# Designing a nanobody against a Paenibacillus immunity protein

The target was immunity protein 50 of a polymorphic toxin system from Paenibacillus, possibly a single domain of it.

Target sequence: MFITEFHFLKVLNKYFEEVSVLETQLEYKEVDSTYIIKLQFKSIQNLNLSCTTDYGIQLSSFEITDISDDGWSDLNYKVNDYETENVKFYCNEIEIISVTRM

Starting nanobody, numbered sequentially along the chain: QVQLVESGGGSVQAGGSLRLSCAASGRTSSLNAMAWFRQAPGKERENVAVIELKSGRAYYAESVKGRFTISRDNAKNTVYLQMNSLKPEDTAVYYCAAAKTRNLIYLLIGKYDYWGQGTQVTVSS

The two are predicted to dock like this:
Amino acid sequence: MFITEFHFLKVLNKYFEEVSVLETQLEYKEVDSTYIIKLQFKSIQNLNLSCTTDYGIQLSSFEITDISDDGWSDLNYKVNDYETENVKFYCNEIEIISVTRM
Amino acid sequence: QVQLVESGGGSVQAGGSLRLSCAASGRTSSLNAMAWFRQAPGKERENVAVIELKSGRAYYAESVKGRFTISRDNAKNTVYLQMNSLKPEDTAVYYCAAAKTRNLIYLLIGKYDYWGQGTQVTVSS
Repeated sequence: MFITEFHFLKVLNKYFEEVSVLETQLEYKEVDSTYIIKLQFKSIQNLNLSCTTDYGIQLSSFEITDISDDGWSDLNYKVNDYETENVKFYCNEIEIISVTRM
Repeated sequence: QVQLVESGGGSVQAGGSLRLSCAASGRTSSLNAMAWFRQAPGKERENVAVIELKSGRAYYAESVKGRFTISRDNAKNTVYLQMNSLKPEDTAVYYCAAAKTRNLIYLLIGKYDYWGQGTQVTVSS
């Protein structure tokens, strides 16, 4: 699996407070299917990013896990690729922009 | 270990509303998400809506945003799909699904552990 688009930016919420936003496109391949998944993550914390090449961010065991019942304030999701460690962060909200099966 | 029973399907005129129900029974404490899928004749099954059972967060397919609402009643182990402003292209068999995983990627691509039998929704023009 690859992150093929990665845009980190700040936007203003309805209270005119800056909120971090990460716009991503993921390519997930299975035996008979390829999925293009576009996600927007909001209120990013502790972003760690390591790239192995100039051509993209390779992922092996990428997970997005709801951690809202784990007792951490303002952290609802853990986003992690635990085998490569190329990406790790927490966020409060996720918007699913699209899921396309090719 | 978990059984899903859908109800509330039927026929309706375009612009009408329907409410689907999915009751879960068995070892429901292991579940972290429930979802609605639909399959029209000659088309692949597609995700309609997902709800995370602990947080109540919901995710929707673009084609139904603003028209459909997924909700839960944890006391009854039941999820609902309120379908408003129905269109003929909403005609499909609607399936309830449930998952033990908390991984949103798997939930979005349809990796669910339990599936209902489906309920027919028909929207006439």

Nothing was measured in the laboratory: all structures and all effects on binding are a model's predictions.

## The end of CDR3

The first variant, Tyr112Pro in the binder's CDR3, was expected to be a stronger binder than the starting design. Neither side chain made steady contact with the target, but the nanobody shifted its pose. Binder Glu52 no longer sat near the like charge of target Asp66, Val50 now packed against target Ile96, and Lys54 traded a salt bridge with target Asp69 for a hydrogen bond to Ser68. Proline restricts the backbone, so it may have acted indirectly by reshaping the loop. The replacement was kept.

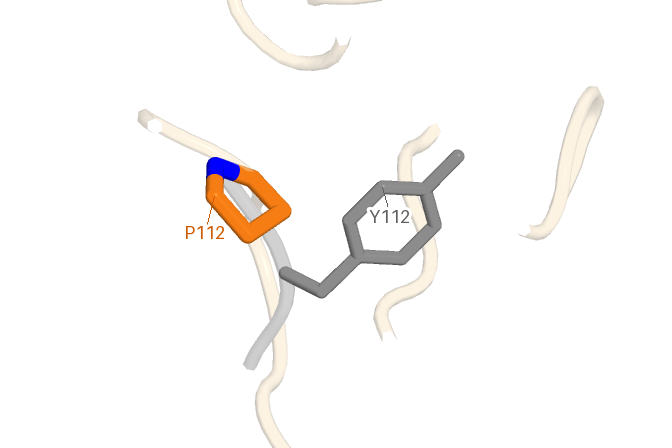
Tyr112Pro, with no target residue near enough to draw; close-ups show the old side chain in gray, the new one in orange and target residues in blue. Throughout, dashed lines are the polar contacts of just the one model drawn; the description keeps to bonds found in a majority of the models.

## Where CDR2 and CDR3 meet the target's strands

Computed binding went up with Glu52Ile in CDR2 and Thr101Asn in CDR3. The glutamate had only grazed target Ile94 and Glu95, whereas isoleucine packed against Ile94. A nonpolar side chain plausibly suited that spot better than an acid beside another acid. Binder Asn101 kept threonine's contacts with target Thr65 and Asp66 but lost Ile64 and Tyr77. Neither replacement could be credited alone, and both entered the best design so far.

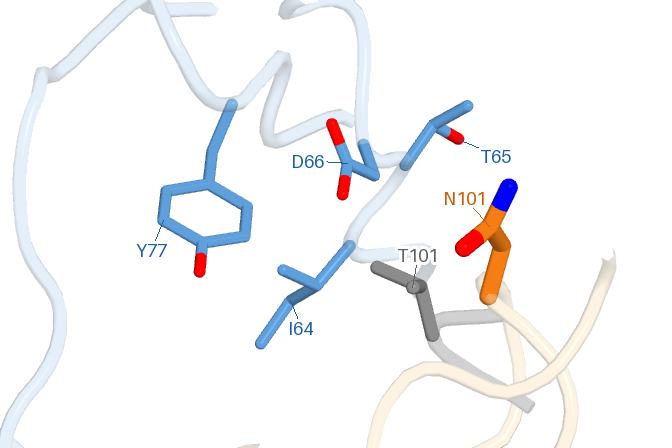
Thr101Asn beside target Ile64, Thr65, Asp66 and Tyr77.

Tyr59Val in CDR2 with Tyr106Phe in CDR3 left computed binding about level. Binder Tyr59 had lain along the target strand from Ile96 to Val99, hydrogen bonding to the Val99 backbone. In a shifted pose, the smaller valine packed on target Ile94 and Ile96, while Phe106 lost the tyrosine's faint contact with target Tyr28. New contacts, including a hydrogen bond from binder Ser55 to target Asp66, may have offset the losses. The pair was not kept.

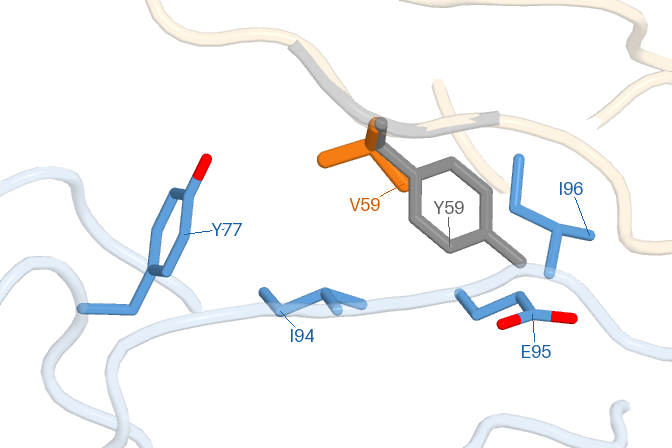
Tyr59Val near target Tyr77, Ile94, Glu95 and Ile96, with the old binder laid onto the new pose.

## The middle of CDR3

Arg102Asn was predicted neither to stabilize nor to destabilize the complex. Both side chains packed against target Glu63, so a positive charge seemed unnecessary here despite the acidic neighbor. Arginine stayed.

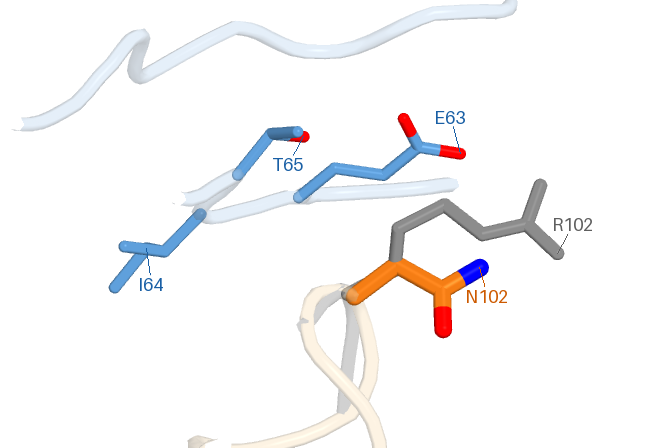
Arg102Asn beside target Glu63, Ile64 and Thr65.

With Ile105Leu, the nanobody was expected to bind about as well as the best design so far. Isoleucine had packed on target Met1 and Phe62, and leucine also reached Ile37 and Leu39. This hydrophobic patch apparently accepted either shape, and the additional contacts brought no predicted gain. Isoleucine was retained.

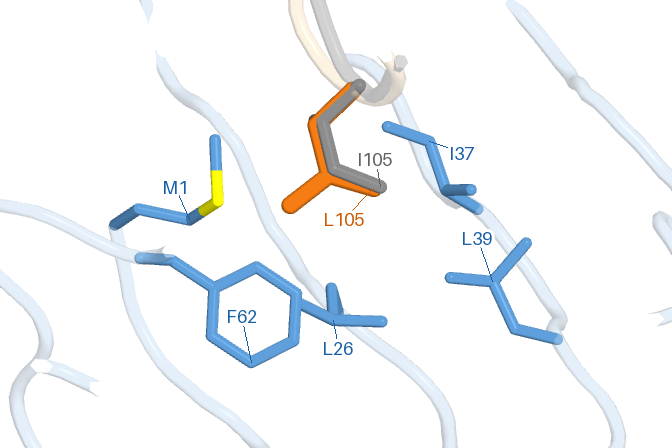
Ile105Leu among target Met1, Leu26, Ile37, Leu39 and Phe62.

Tyr106Trp also made little difference to computed binding. Tyrosine had merely brushed target Tyr28, whereas the larger ring packed against both Tyr28 and Met1. There was evidently room for bulk but little reward for it, and tryptophan was not adopted.

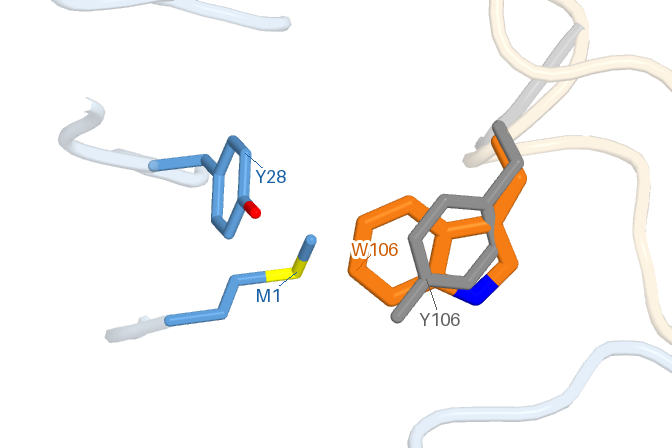
Tyr106Trp next to target Met1 and Tyr28.

## The strand from target Glu93 to Val99

The CDR2 pair Arg57Asn and Tyr59Trp left the predicted stability of the complex essentially unchanged. Binder Arg57 had formed salt bridges with target Glu93 and Glu95 but lay near the like charge of Lys42. Neutral asparagine instead hydrogen bonded to Glu93 and the Ile94 backbone. Binder Trp59 still packed on target Ile96 and Val99, though without tyrosine's hydrogen bond. Each replacement offered a broadly similar kind of contact, and neither was carried forward from this variant.

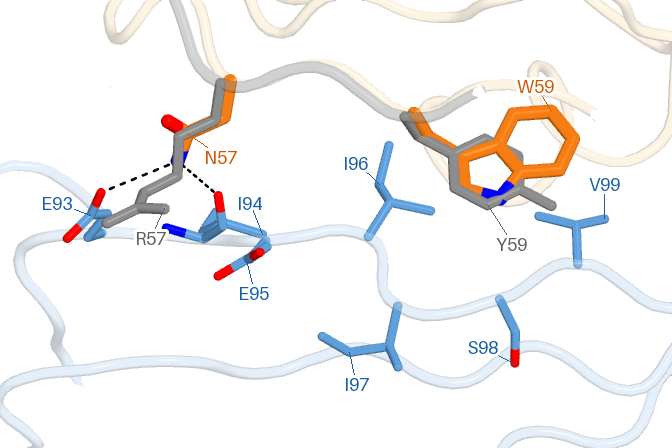
Tyr59Trp and Arg57Asn along the target strand from Glu93 to Val99.

Leu104Phe with Leu108Ser, both in CDR3, was predicted to destabilize the complex severely. Binder Leu104 had lightly touched target Ile64, Ile94 and Ile96, and Leu108 had packed against Ile96 and Val99. The variant could not be placed reliably on the target, so its contacts were unknown. A bulky ring may have crowded the first site, or a small polar serine may have left the second uncovered. Both leucines stayed.

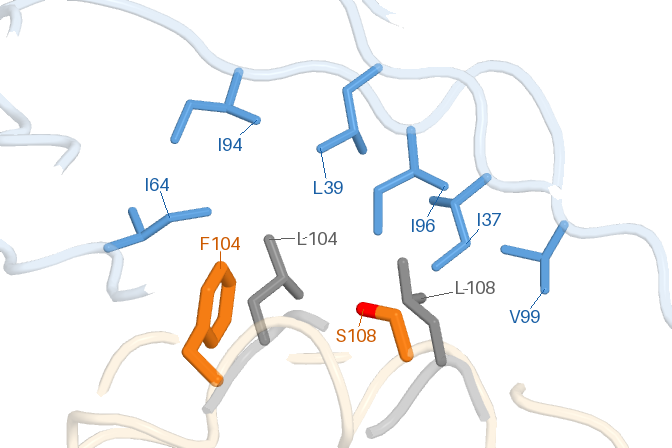
Leu104Phe and Leu108Ser with target Ile37, Leu39, Ile64, Ile94, Ile96 and Val99.

Computed binding fell sharply with Leu104Val alone. Valine kept a light contact with target Ile64 but no longer reached Ile94 or Ile96, and binder Asn101 lost its packing on target Asp66. These small changes did not explain so large a drop. Leucine's length and branching may have helped seat the loop, since valine is shorter and branches closer to the backbone. The replacement was rejected.

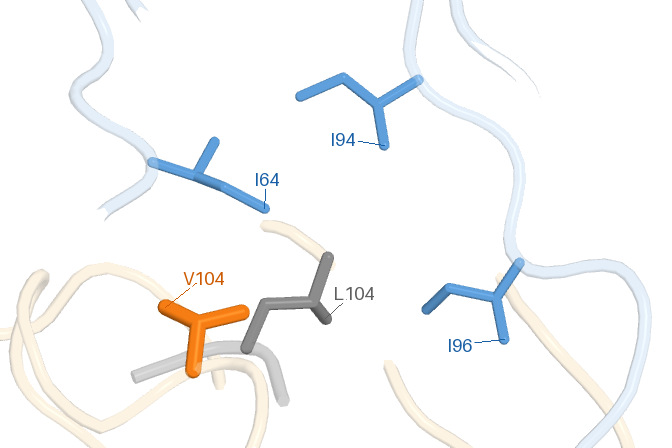
Leu104Val near target Ile64, Ile94 and Ile96.

The variant with Tyr59Glu in CDR2 and Leu108Ala in CDR3 was expected to be a much weaker binder. Both original side chains had covered target Ile96 and Val99, and without them no dependable binding arrangement emerged. Glutamate would bring charge to a hydrophobic surface, and alanine would cover much less of it than leucine. Either could have been responsible, and neither was kept.

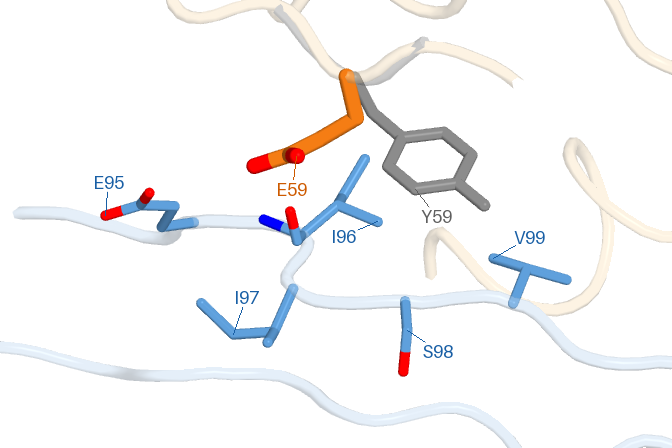
Tyr59Glu beside target Glu95 to Val99, with the variant laid onto the earlier design's pose.

Computed binding went down with Tyr59Lys in CDR2 and Arg102Trp in CDR3. Lysine packed on target Ile96 and Ile97 but lost tyrosine's contacts with Ser98 and Val99, including the hydrogen bond. Tryptophan packed on target Glu63, as arginine had. Because variants with valine or tryptophan at binder position 59 had held level, charge on this nonpolar stretch was a plausible cause, although Trp102 could not be excluded. The pair was dropped.

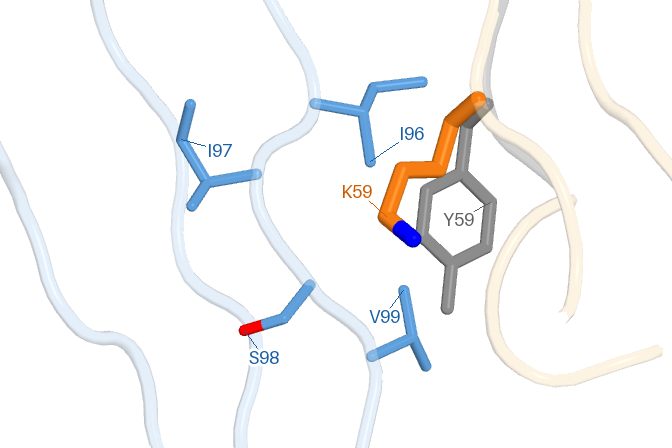
Tyr59Lys against target Ile96, Ile97, Ser98 and Val99.

## The edges of the hydrophobic surface

Lys54Asn in CDR2 with Lys111Pro in CDR3 was predicted to destabilize the complex greatly. Binder Lys54 had packed against target Asp66, Ser68 and Asn76 and hydrogen bonded to Ser68, while Lys111 had formed a salt bridge with target Glu30. The model could not settle on a trustworthy placement for this variant. Removing positive charge near acidic residues might have hurt, as might a proline that distorted CDR3. Both lysines were retained.

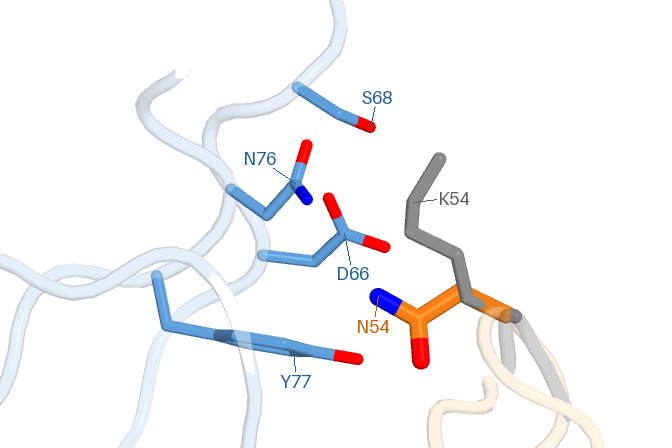
Lys54Asn near target Asp66, Ser68, Asn76 and Tyr77, with the variant laid onto the earlier design's pose.

Ile52Leu in CDR2 with Tyr106Leu in CDR3 was expected to make neither a stronger nor a weaker binder. Isoleucine's packing on target Ile94 gave way to glancing contacts with Ile94 and Tyr77, and Leu106 skimmed target Tyr28 much as tyrosine had. Position 52 remained nonpolar, which may have been enough, and position 106 did not seem to need a ring. The best design so far was unchanged.

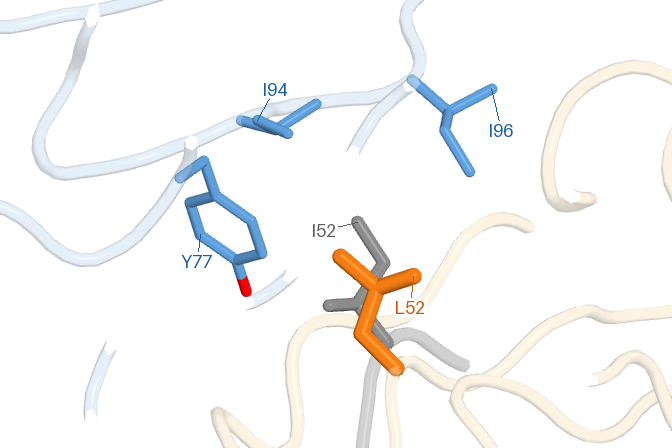
Ile52Leu beside target Tyr77, Ile94 and Ile96.

Computed binding held steady with the CDR3 replacements Ile105Val and Lys111Met. Valine kept the contacts with target Met1 and Phe62 and added Leu26. Methionine gave up the salt bridge to target Glu30 and packed on Tyr28 instead. That bridge thus looked dispensable, suggesting that its loss alone had not caused the large drop with Lys54Asn and Lys111Pro. Neither replacement was adopted.

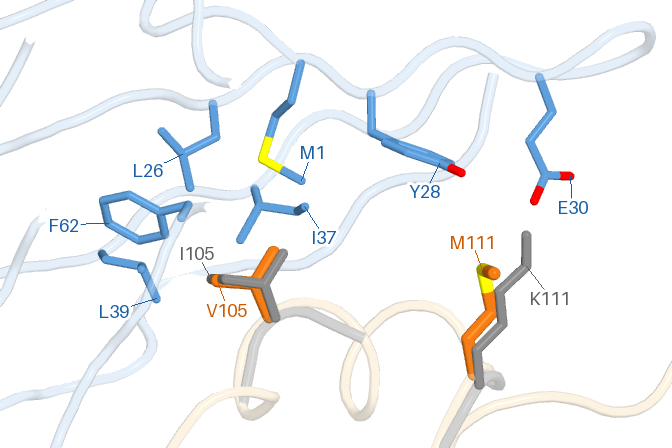
Ile105Val and Lys111Met with target Met1, Leu26, Tyr28, Glu30, Ile37, Leu39 and Phe62.

## Around binder positions 57 and 101

Arg57Asn in CDR2 with Asn101Met in CDR3 was predicted to stabilize the complex. Asn57 replaced arginine's salt bridges with hydrogen bonds to target Glu93 and the Ile94 backbone, packed on Glu95, and removed the like charge near Lys42. Binder Met101 packed against target Ile64 and Tyr77, nonpolar partners suited to its long, flexible side chain, whereas asparagine had touched Thr65 and Asp66. In CDR1, binder Asn32 gained a hydrogen bond to target Asp66. This variant became the best design so far.

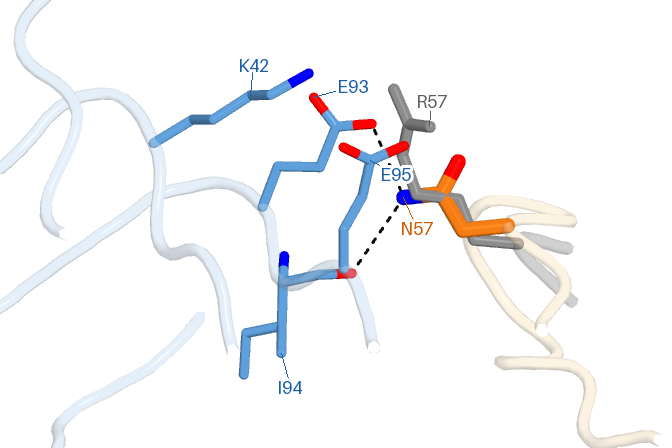
Arg57Asn near target Lys42, Glu93, Ile94 and Glu95.

Combining Ala58Thr in CDR2 with Met101Asn in CDR3 gave what was expected to be a weaker binder. Position 58 had no steady target contact in either form. Asn101 returned to target Thr65 and Asp66, hydrogen bonding to the Asp66 backbone, but the packing on Ile64 and Tyr77 disappeared, as did the hydrogen bond from binder Asn32. Losing methionine's packing was a plausible cause, though threonine could have acted indirectly. The pair was discarded.

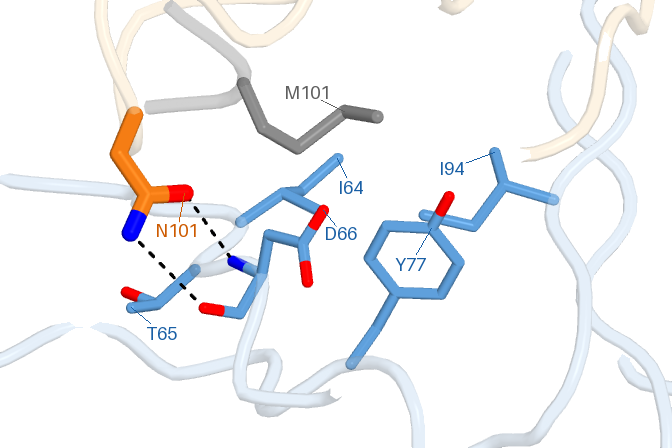
Met101Asn among target Ile64, Thr65, Asp66, Tyr77 and Ile94.

Reversing the CDR2 replacement alone, Asn57Arg, left computed binding about the same. Asparagine's hydrogen bonds gave way to salt bridges with target Glu93 and Glu95, and the like charge near Lys42 returned. Since either residue served, the earlier gain probably came mainly from binder Met101. Asparagine stayed.

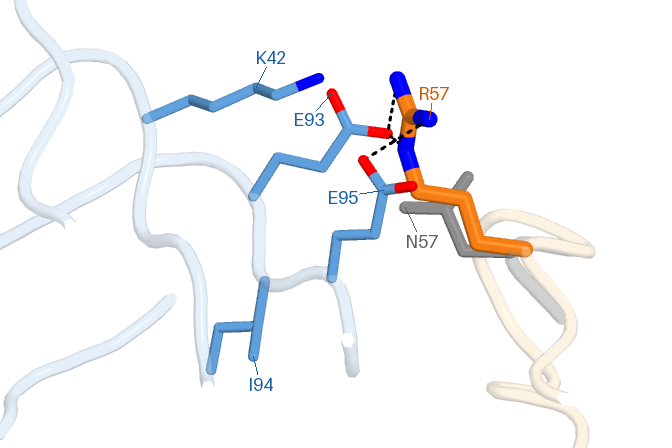
Asn57Arg beside target Lys42, Glu93, Ile94 and Glu95.

Met101Asn with Tyr106Gly, both in CDR3, had little effect on the predicted stability of the complex. Asn101 again exchanged target Ile64 and Tyr77 for Thr65 and Asp66, and glycine lost tyrosine's packing on target Tyr28. Elsewhere, binder Lys54 gained a salt bridge with target Asp69, and the backbone of binder Ile109 hydrogen bonded to target Tyr35. The latter bond may have compensated, but the result showed that methionine's advantage was modest or depended on context. Neither replacement was kept.

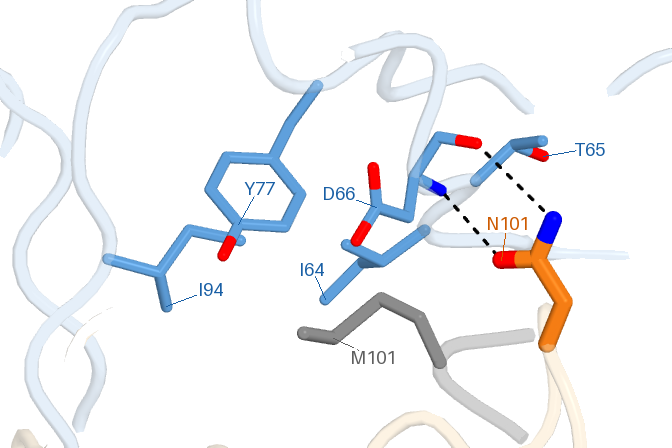
Met101Asn with target Ile64, Thr65, Asp66, Tyr77 and Ile94.

## What the target wants from a binder

The best design overall carried Glu52Ile, Arg57Asn, Thr101Met and Tyr112Pro. It was expected to be a much stronger binder than the starting nanobody, and its interface was modelled with confidence.

Final sequence: QVQLVESGGGSVQAGGSLRLSCAASGRTSSLNAMAWFRQAPGKERENVAVIILKSGNAYYAESVKGRFTISRDNAKNTVYLQMNSLKPEDTAVYYCAAAKMRNLIYLLIGKPDYWGQGTQVTVSS

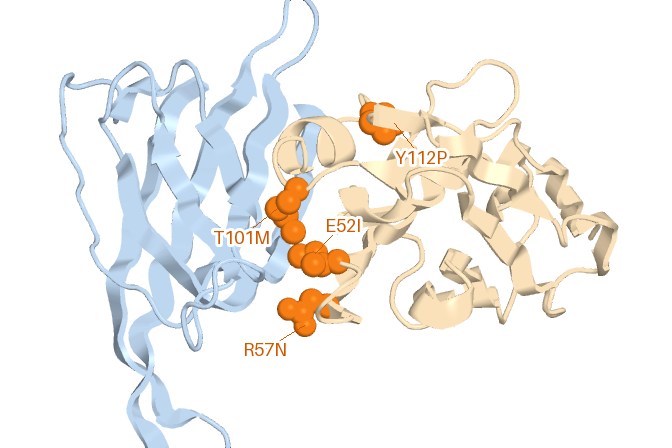
The whole final complex, with the target in pale blue, the binder in pale orange and the side chains that differ from the start as orange spheres.

The predictions favored nonpolar coverage of the target's strands. Target Ile94, Ile96 and Val99 were covered by binder Val50, Ile52, Tyr59 and Leu108, with uncharged, largely hydrophobic side chains preferred at position 59. Binder Met101, favored with some doubt, packed on target Ile64 and Tyr77. Position 105 accepted isoleucine, leucine or valine against the patch around target Phe62, and binder Ile109 lay against target Tyr28 and Tyr35. Leucine was favored at binder position 104 despite its slight contacts, and proline at 112 despite having none.

Polar contacts surrounded this core and were more forgiving where tested. Binder position 57 took asparagine or arginine opposite target Glu93 and Glu95, position 102 took either opposite target Glu63, and position 111 took lysine or methionine. Position 106 tolerated everything from glycine to tryptophan. Binder Lys54, which in the final model paired with target Asp66 and Ser68, was safest left in place.

The predictions argued most directly against shortening binder Leu104 to valine. On the weaker evidence of paired replacements, they also disfavored phenylalanine at binder position 104, charge at 59, small side chains at 108, and asparagine at 54 combined with proline at 111.